The target is a tyrosine specific protein phosphatases domain-containing protein from Halomonadaceae.

Target sequence: MITSIEYTSRRDIERRPANADTVVLSIRGIDERSPRLAKGWTDVLSIQFDDVVPGEGFGCEEPMTLEDARTISGWIRQWASDRRQVKLVIHCNAGVSRSAAVALWAGASLNRPAQGVEGDGRDANPHVRSLLDRTAA

Starting binder sequence: MRFDRRRGRRILDELRRLEREIERSLDPGSRILVIYRRHLRDAEEAFGGRSQARFEYYQDKALRVFRHFLRSQ

A model of the two together, with the target as the first chain:
């Protein structure tokens, strides 16, 4: 069972000691470095896609795919139905767009508020939210 | 952490200077200039709203477009 939903930046999550009651979704762009996460989080899902919508990227930027969305939603629903109580923390680089979109989707799906450390959700990536909305319940 | 208005203003001035560099090289409707301007406007809004995280986010987005512009020269 997911007891809380939070989204934040890479800088913020890297500063935190690990928490054994917390699962982390770690989002990074194709060319962004891996985050330096402390050891001891209950689970960490790492996934790569850039903060763009189709047709608006430059160079090698890659938007989220439907496969990425299915992986994320499947993992979140798995923890939501688990008998263990966990906090969900989602991060991306800035904690403003990609992680916000996933957290707001999770909040709507689980009927829980999503809380932003860096942002208020207004800049959530619309492509990420749209793909997650398309995943099966 | 409080938003640093003096530093933020200096950063905006620099982003506007970089906009003019793009304008001197590319047509007004170019994809690079259109997207750069969009990010600059969002940075200006974040500055007015004193949101440090949003300001840094749009500054980075603008700078990524500018670096692409430089590679395209």
């Amino acid at each position: 069972m997911i007891t809380s939903i939070e989204y934040t930046s890479r800088r913020d999550i890297e500063r935190r000691p690990a928490n054994a009651d917390t699962v982390v979704l770690s989002i990074r762009g194709i060319d962004e470095r891996s985050p330096r996460l402390a050891k001891g989080w209950t689970d960490v899902l790492s996934i790569q896609f850039d903060d763009v919508v189709p047709g608006e990227g430059f160079g090698c930027e890659e938007p989220m795919t439907l496969e990425d969305a299915r992986t994320i939603s499947g993992w979140i629903r798995q923890w939501a139905s688990d008998r263990r109580q966990v906090k969900l923390v989602i991060h991306c680089n800035a904690g403003v767009s990609r992680s916000a979109a996933v957290a707001l989707w999770a909040g709507a799906s689980l009927n829980r508020p999503a809380q932003g450390v860096e942002g208020d959700g207004r800049d959530a990536n619309p492509h990420v939210r749209s793909l997650l909305d398309r995943t099966a319940a | 952490m409080r938003f640093d208005r003096r530093r933020g203003r200096r950063i905006l001035d620099e982003l506007r200077r970089l906009e003019r560099e793009i304008e001197r090289s590319l047509d007004p409707g170019s994809r690079i200039l259109v997207i750069y301007r969009r990010h600059l406007r969002d940075a200006e809004e974040a500055f007015g709203g004193r949101s440090q995280a949003r300001f840094e986010y749009y500054q980075d987005k603008a700078l990524r477009v500018f670096r692409h512009f430089l590679r395209s020269q």

All structures and binding outcomes described here were computed, not measured.

## Mutant 1: R54→M

The R54→M variant was predicted to bind less strongly than the starting design, the first baseline. In the binder's third helix, R54 had formed a salt bridge with target D123, despite lying near the positive target R122. Methionine packed against target V96 and D123, but apparently could not replace that charge pairing.

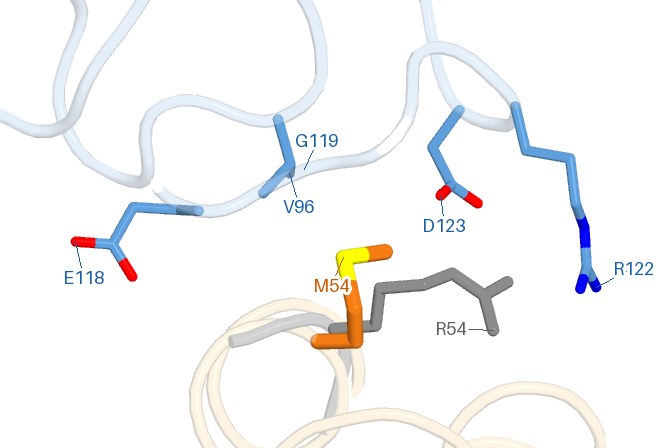
R54→M near target V96, R122 and D123, with the old side chain gray, the new one orange and target residues blue. The close-ups each come from a single predicted structure, whose polar contacts are dashed; the text goes by what most predictions agree on, which may be fewer bonds.

## Mutant 2: V65→A

V65→A was predicted to be a stronger binder and became the baseline. Both residues, in the third helix, packed against target F58. Binder R31 lost its packing and binder R38 its salt bridge to target E56, so the contacts did not explain the gain. Perhaps alanine left the ring more room.

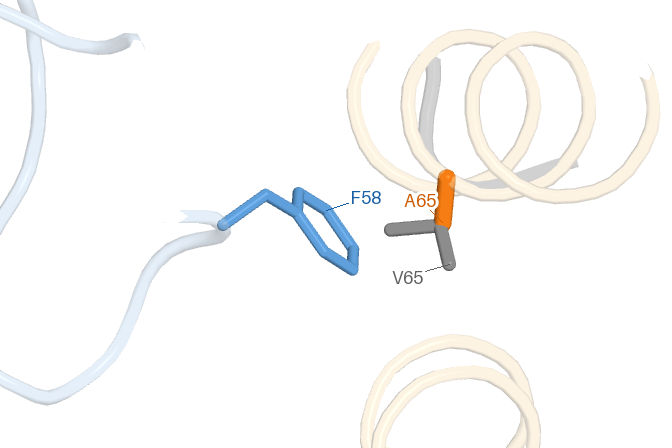
V65→A beside target F58.

## Mutant 3: Y57→V/K61→R

For the Y57→V/K61→R variant, predicted affinity fell sharply. Y57, in the third helix, had hydrogen-bonded to target D51 and packed against D51, A94, V96 and S97; the short valine reached only V96. One turn along, arginine kept K61's salt bridge to D51 but traded a hydrogen bond to its backbone for one to S97. Either mutation could have been costly.

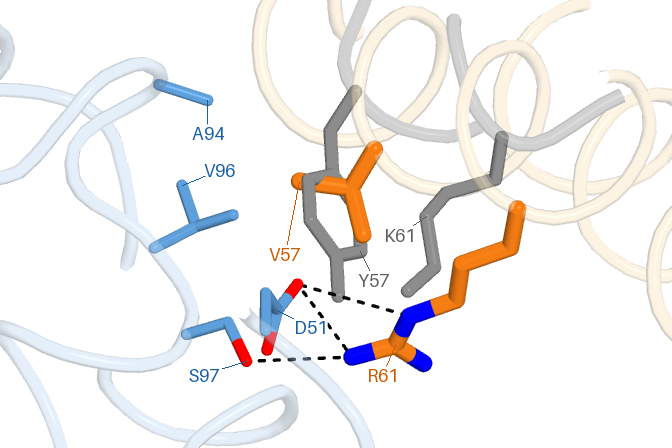
Y57→V/K61→R with target D51, A94, V96 and S97.

## Mutant 4: E56→K/K61→N

The E56→K/K61→N variant was expected to bind less strongly. In the baseline, the binder's E56, in the third helix, paired with target R11, while K61 paired with target D51. Neither replacement held a steady contact, and binder R64 lost its salt bridge to target E32. The lost charge pairs offered a likely, though shared, explanation.

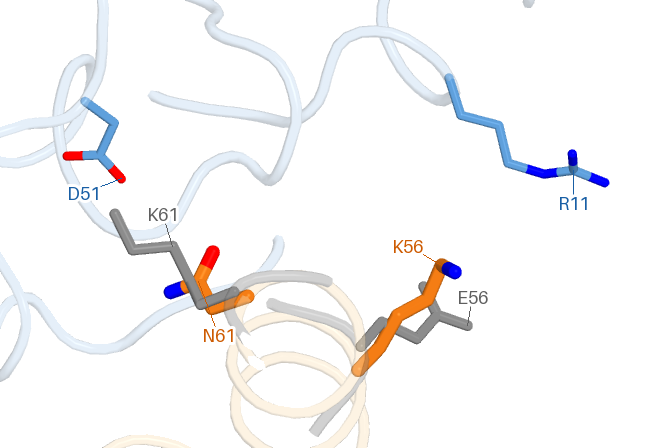
E56→K/K61→N with target R11 and D51.

## Mutant 5: A53→L/R54→E

A53→L/R54→E was predicted to be a far weaker binder, and it could not be placed reliably on the target. A53 had rested against target E118, next to R54's bridge with target D123. Leucine may have been too bulky, or glutamate repelled by these acidic residues.

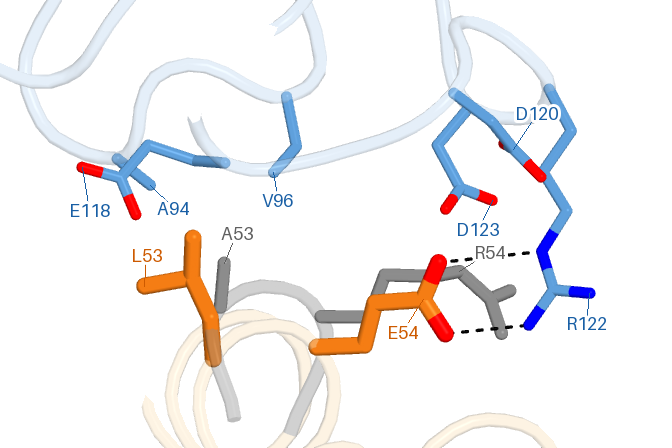
A53→L/R54→E near target E118, D120, R122 and D123.

## Mutant 6: I35→M

For the I35→M variant, computed affinity fell. In the second helix, the flexible methionine packed against target F58, as the branched isoleucine had, and binder R38 regained its bridge to target E56. These contacts gave no clear reason for the decline.

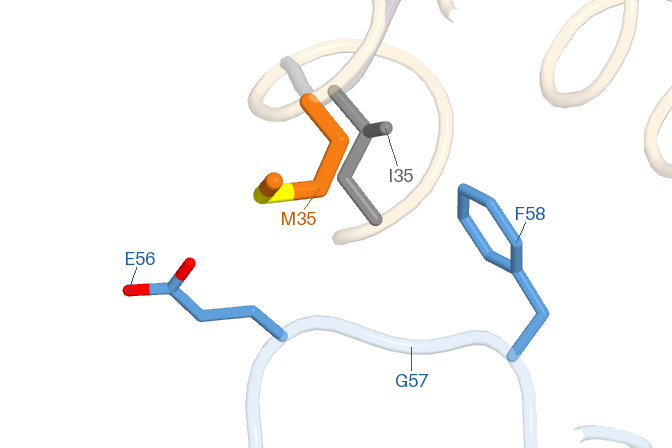
I35→M with target E56, G57 and F58.

## Mutant 7: K61→Y

The K61→Y variant was predicted to bind far less strongly. Tyrosine kept a hydrogen bond to the backbone of target D51 but, being neutral, lost the salt bridge. The bridges to target R11 and E32 also disappeared, suggesting that the bulky ring disturbed more than its own site.

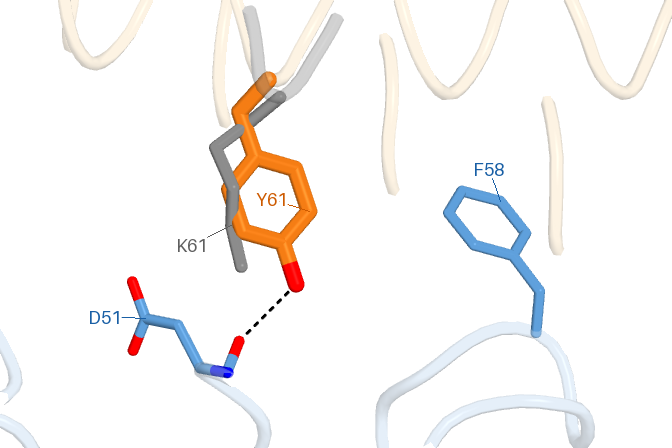
K61→Y with target D51 and F58.

## Mutant 8: M1→Y/E56→D

M1→Y/E56→D was predicted to be a weaker binder. At the binder's N-terminus, methionine had only grazed target R11, and tyrosine only grazed target E118. Aspartate kept the charge of binder E56 but lost the bridge to R11, plausibly because it is one carbon shorter. That loss was the likelier cause, though it was not isolated.

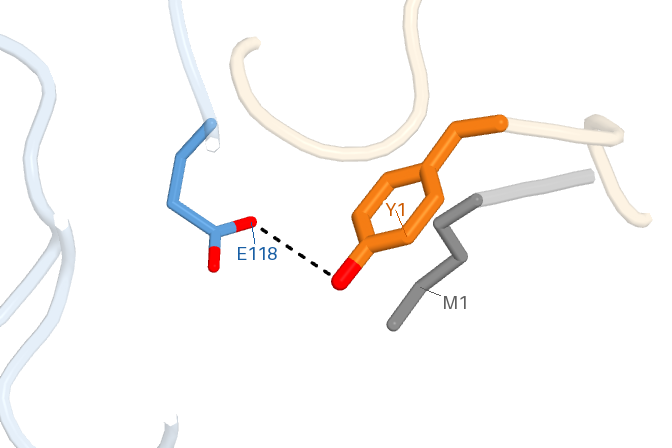
M1→Y near target E118, with the old binder laid onto the new pose.

## Mutant 9: R54→K

For the R54→K variant, predicted affinity fell. Lysine formed salt bridges with both target D120 and D123, but no longer packed against target R122. Positive charge alone thus seemed insufficient. Arginine's flat guanidinium group may have suited this site by lying against R122 while pairing with D123.

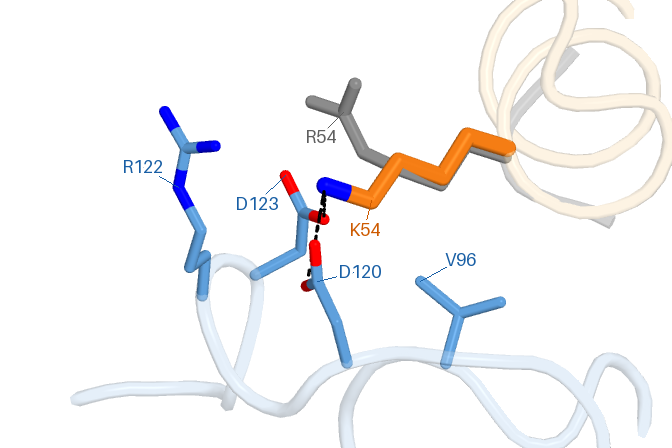
R54→K with target V96, D120, R122 and D123.

## Mutant 10: R31→H

The R31→H variant was predicted to bind more strongly, and it became the baseline, with A65 retained. In the second helix, R31 had hydrogen-bonded to the backbone of target G55 and G57. Histidine kept the G57 bond and added packing against target E56 and F58, so its compact ring seemed to fit this loop better. Binder R38 also recovered its bridge to target E56, and binder Y57 gained a hydrogen bond to target S97.

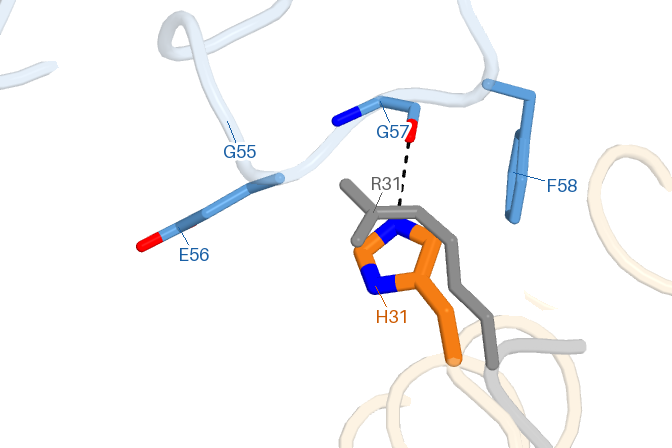
R31→H beside target G55, E56, G57 and F58.

## Mutant 11: I32→V/R64→Q

I32→V/R64→Q was predicted to be about as effective a binder, so the baseline stood. In the second helix, valine preserved I32's packing against target F58. By now R64, in the third helix, only brushed target E32, so glutamine's lack of a steady contact probably cost little.

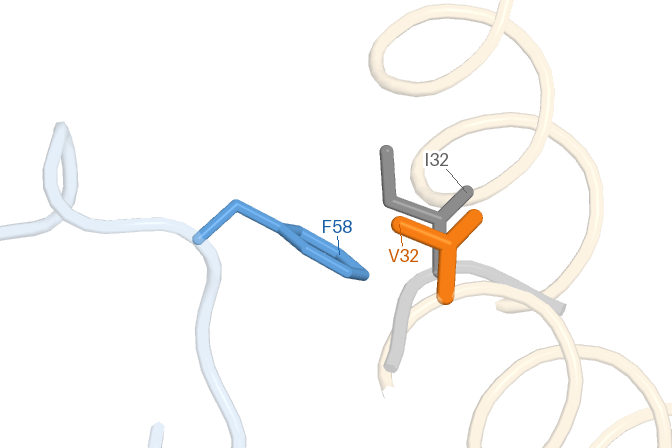
I32→V beside target F58.

## Mutant 12: I32→L

For the I32→L variant, computed affinity stayed about level, and I32 was kept. Leucine packed against target F58 just as isoleucine and valine had. The position appeared to accept an aliphatic side chain with little regard for its branching.

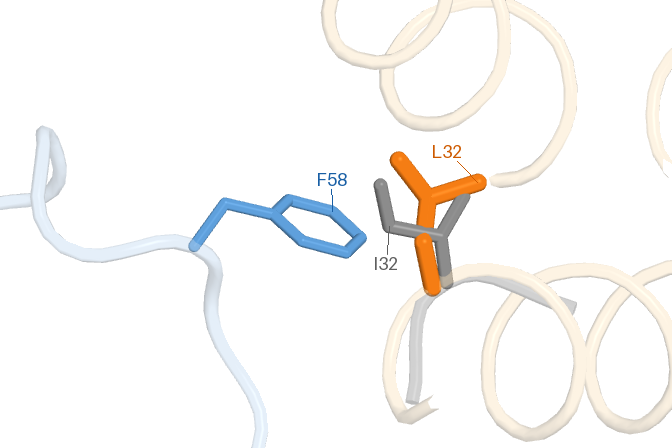
I32→L beside target F58.

## Mutant 13: Y57→K/K61→L

The Y57→K/K61→L variant was expected to bind far less strongly, and its position on the target was uncertain. It removed both the ring that had lain against target A94, V96 and S97 and the lysine that had paired with target D51. The new lysine at 57 apparently could not stand in for them.

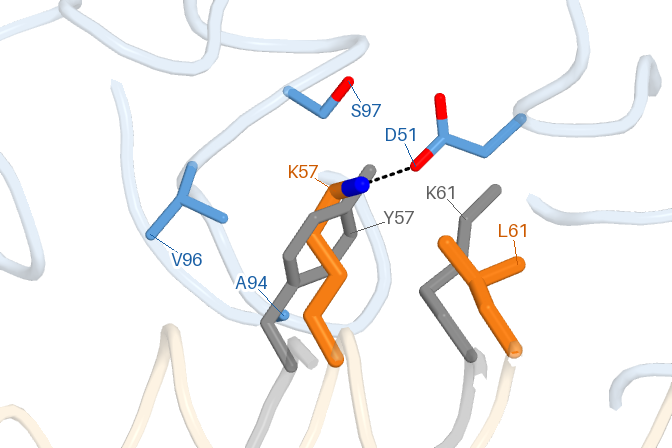
Y57→K/K61→L with target D51, A94, V96 and S97.

## Mutant 14: H68→G

H68→G was predicted to be a weaker binder. Late in the third helix, H68 had packed against target F58, whereas glycine, with no side chain, made no lasting contact. The mutation probably uncovered part of F58 and may also have loosened the helix.

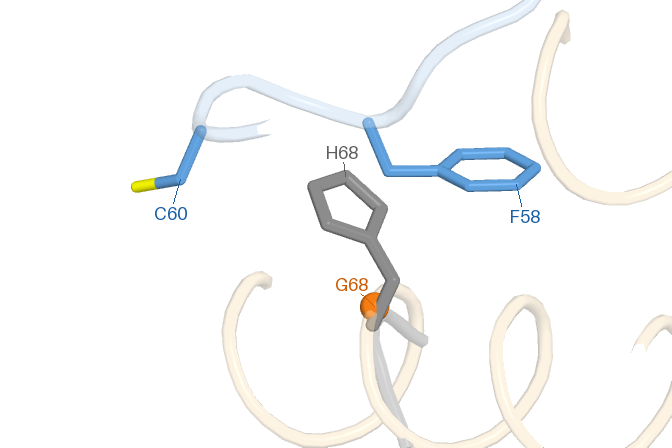
H68→G near target F58 and C60.

## Mutant 15: Y58→W/A65→R

For the Y58→W/A65→R variant, predicted affinity fell steeply. Tryptophan, in the third helix, kept the binder tyrosine's hydrogen bond and packing with target D123. Arginine touched target F58 and bonded to the backbone of target E56, but binder H31 and I32 both lost contact with F58. Crowding by R65 would fit the earlier preference for alanine, although tryptophan could also have contributed.

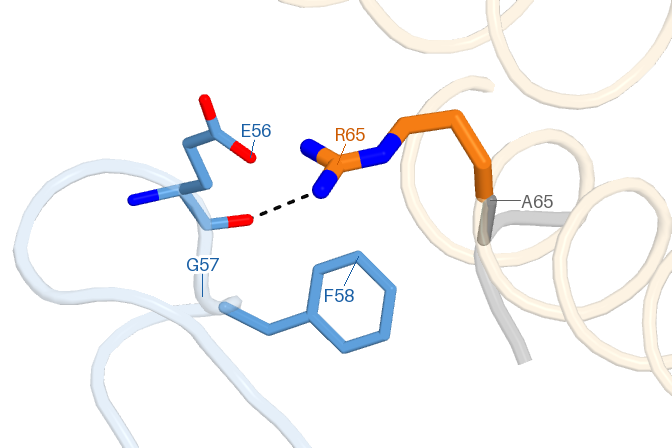
A65→R with target E56, G57 and F58.

## Mutant 16: R38→K/Y57→H

The R38→K/Y57→H variant was predicted to bind about as strongly and was not carried forward. Lysine maintained the second helix's salt bridge with target E56. Histidine lost the contacts with target S97 but still hydrogen-bonded to target D51 and packed against A94 and V96. A smaller polar ring thus seemed able to do tyrosine's main work.

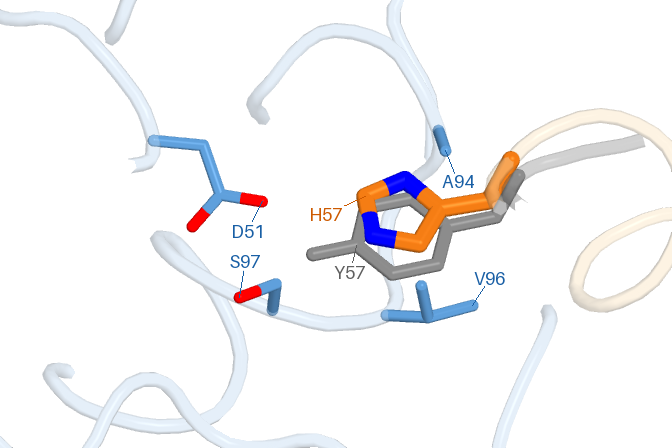
Y57→H with target D51, A94, V96 and S97.

## Mutant 17: H68→Y

H68→Y was predicted to be a roughly equal binder, leaving the baseline unchanged. Tyrosine packed against target F58 as histidine had. Set beside the glycine result, this suggested that either ring gave F58 useful cover.

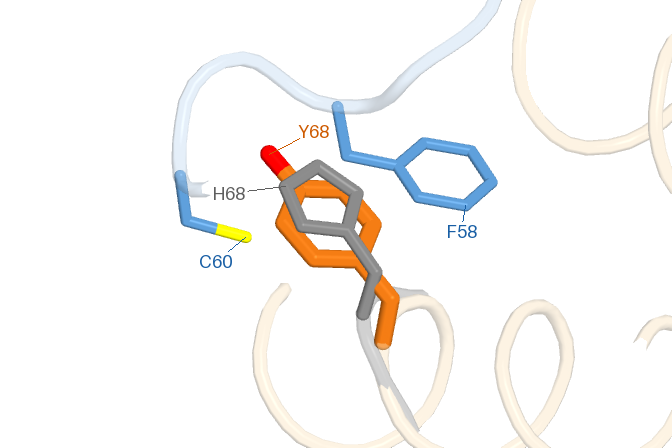
H68→Y near target F58 and C60.

## Mutant 18: M1→R/I35→M

For the M1→R/I35→M variant, predicted affinity rose, making it the baseline. R1 made no steady contact, and M35 packed against target E56 and F58 as I35 had, so the contacts left the gain unexplained. I35→M alone had been unfavorable before H31 was present. Either that new neighbor or the added N-terminal charge could have made the difference.

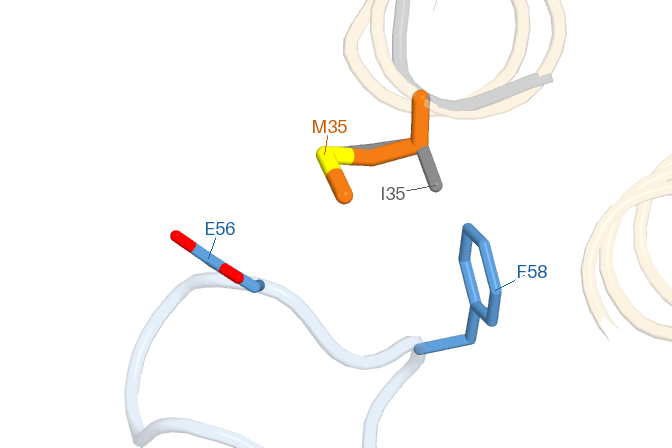
I35→M with target E56 and F58.

## Mutant 19: K61→L

The K61→L variant was expected to bind less strongly, and K61 was kept. Leucine could form neither the salt bridge nor the backbone hydrogen bond with target D51. Every mutant lacking K61 had lower predicted affinity, and lysine was the only residue seen to make both interactions.

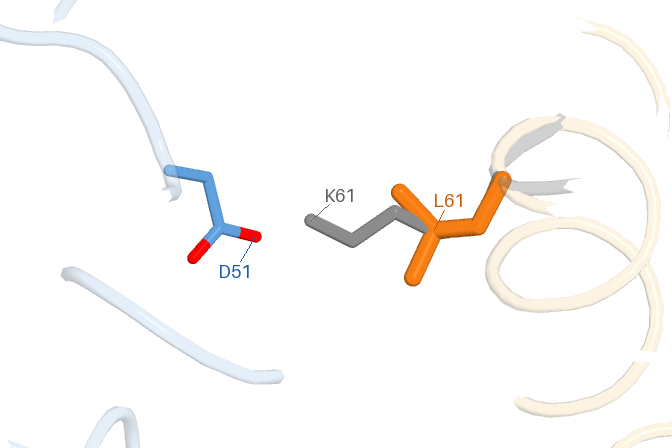
K61→L near target D51.

## What the predictions favored

The best design was mutant 18, which carried M1→R/R31→H/I35→M/V65→A. It had a confidently modelled interface and was predicted to bind far more strongly than the starting design.

Final binder sequence: RRFDRRRGRRILDELRRLEREIERSLDPGSHILVMYRRHLRDAEEAFGGRSQARFEYYQDKALRAFRHFLRSQ

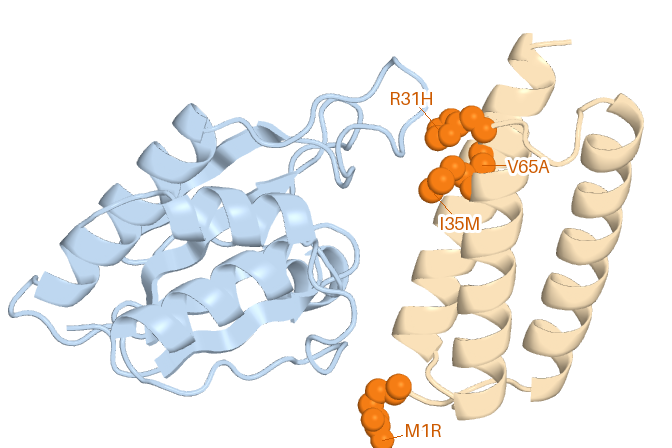
The final complex, with the target pale blue, the binder pale orange and the side chains that differ from the start as orange spheres.

Around target F58, the predictions favored close packing without crowding: histidine at binder position 31, an aliphatic residue at 32, alanine at 65 and a ring at 68. Methionine at 35 was favored only in a design that also had H31 and R1. A positive residue at 38 paired with target E56.

At target D51, they favored lysine at binder position 61 and a hydrogen-bonding ring at 57, tyrosine or possibly histidine, that also covered target A94 and V96. At target R122 and D123, they favored arginine at 54 over lysine or methionine, with binder A53 and Y58 contacting target E118 and D123 respectively.

The changes to avoid were replacing binder K61 or R54 and putting glycine at 68. Removing the ring at 57, altering binder E56 and adding bulk at 53, 58 or 65 also looked risky, though each was seen only alongside another mutation.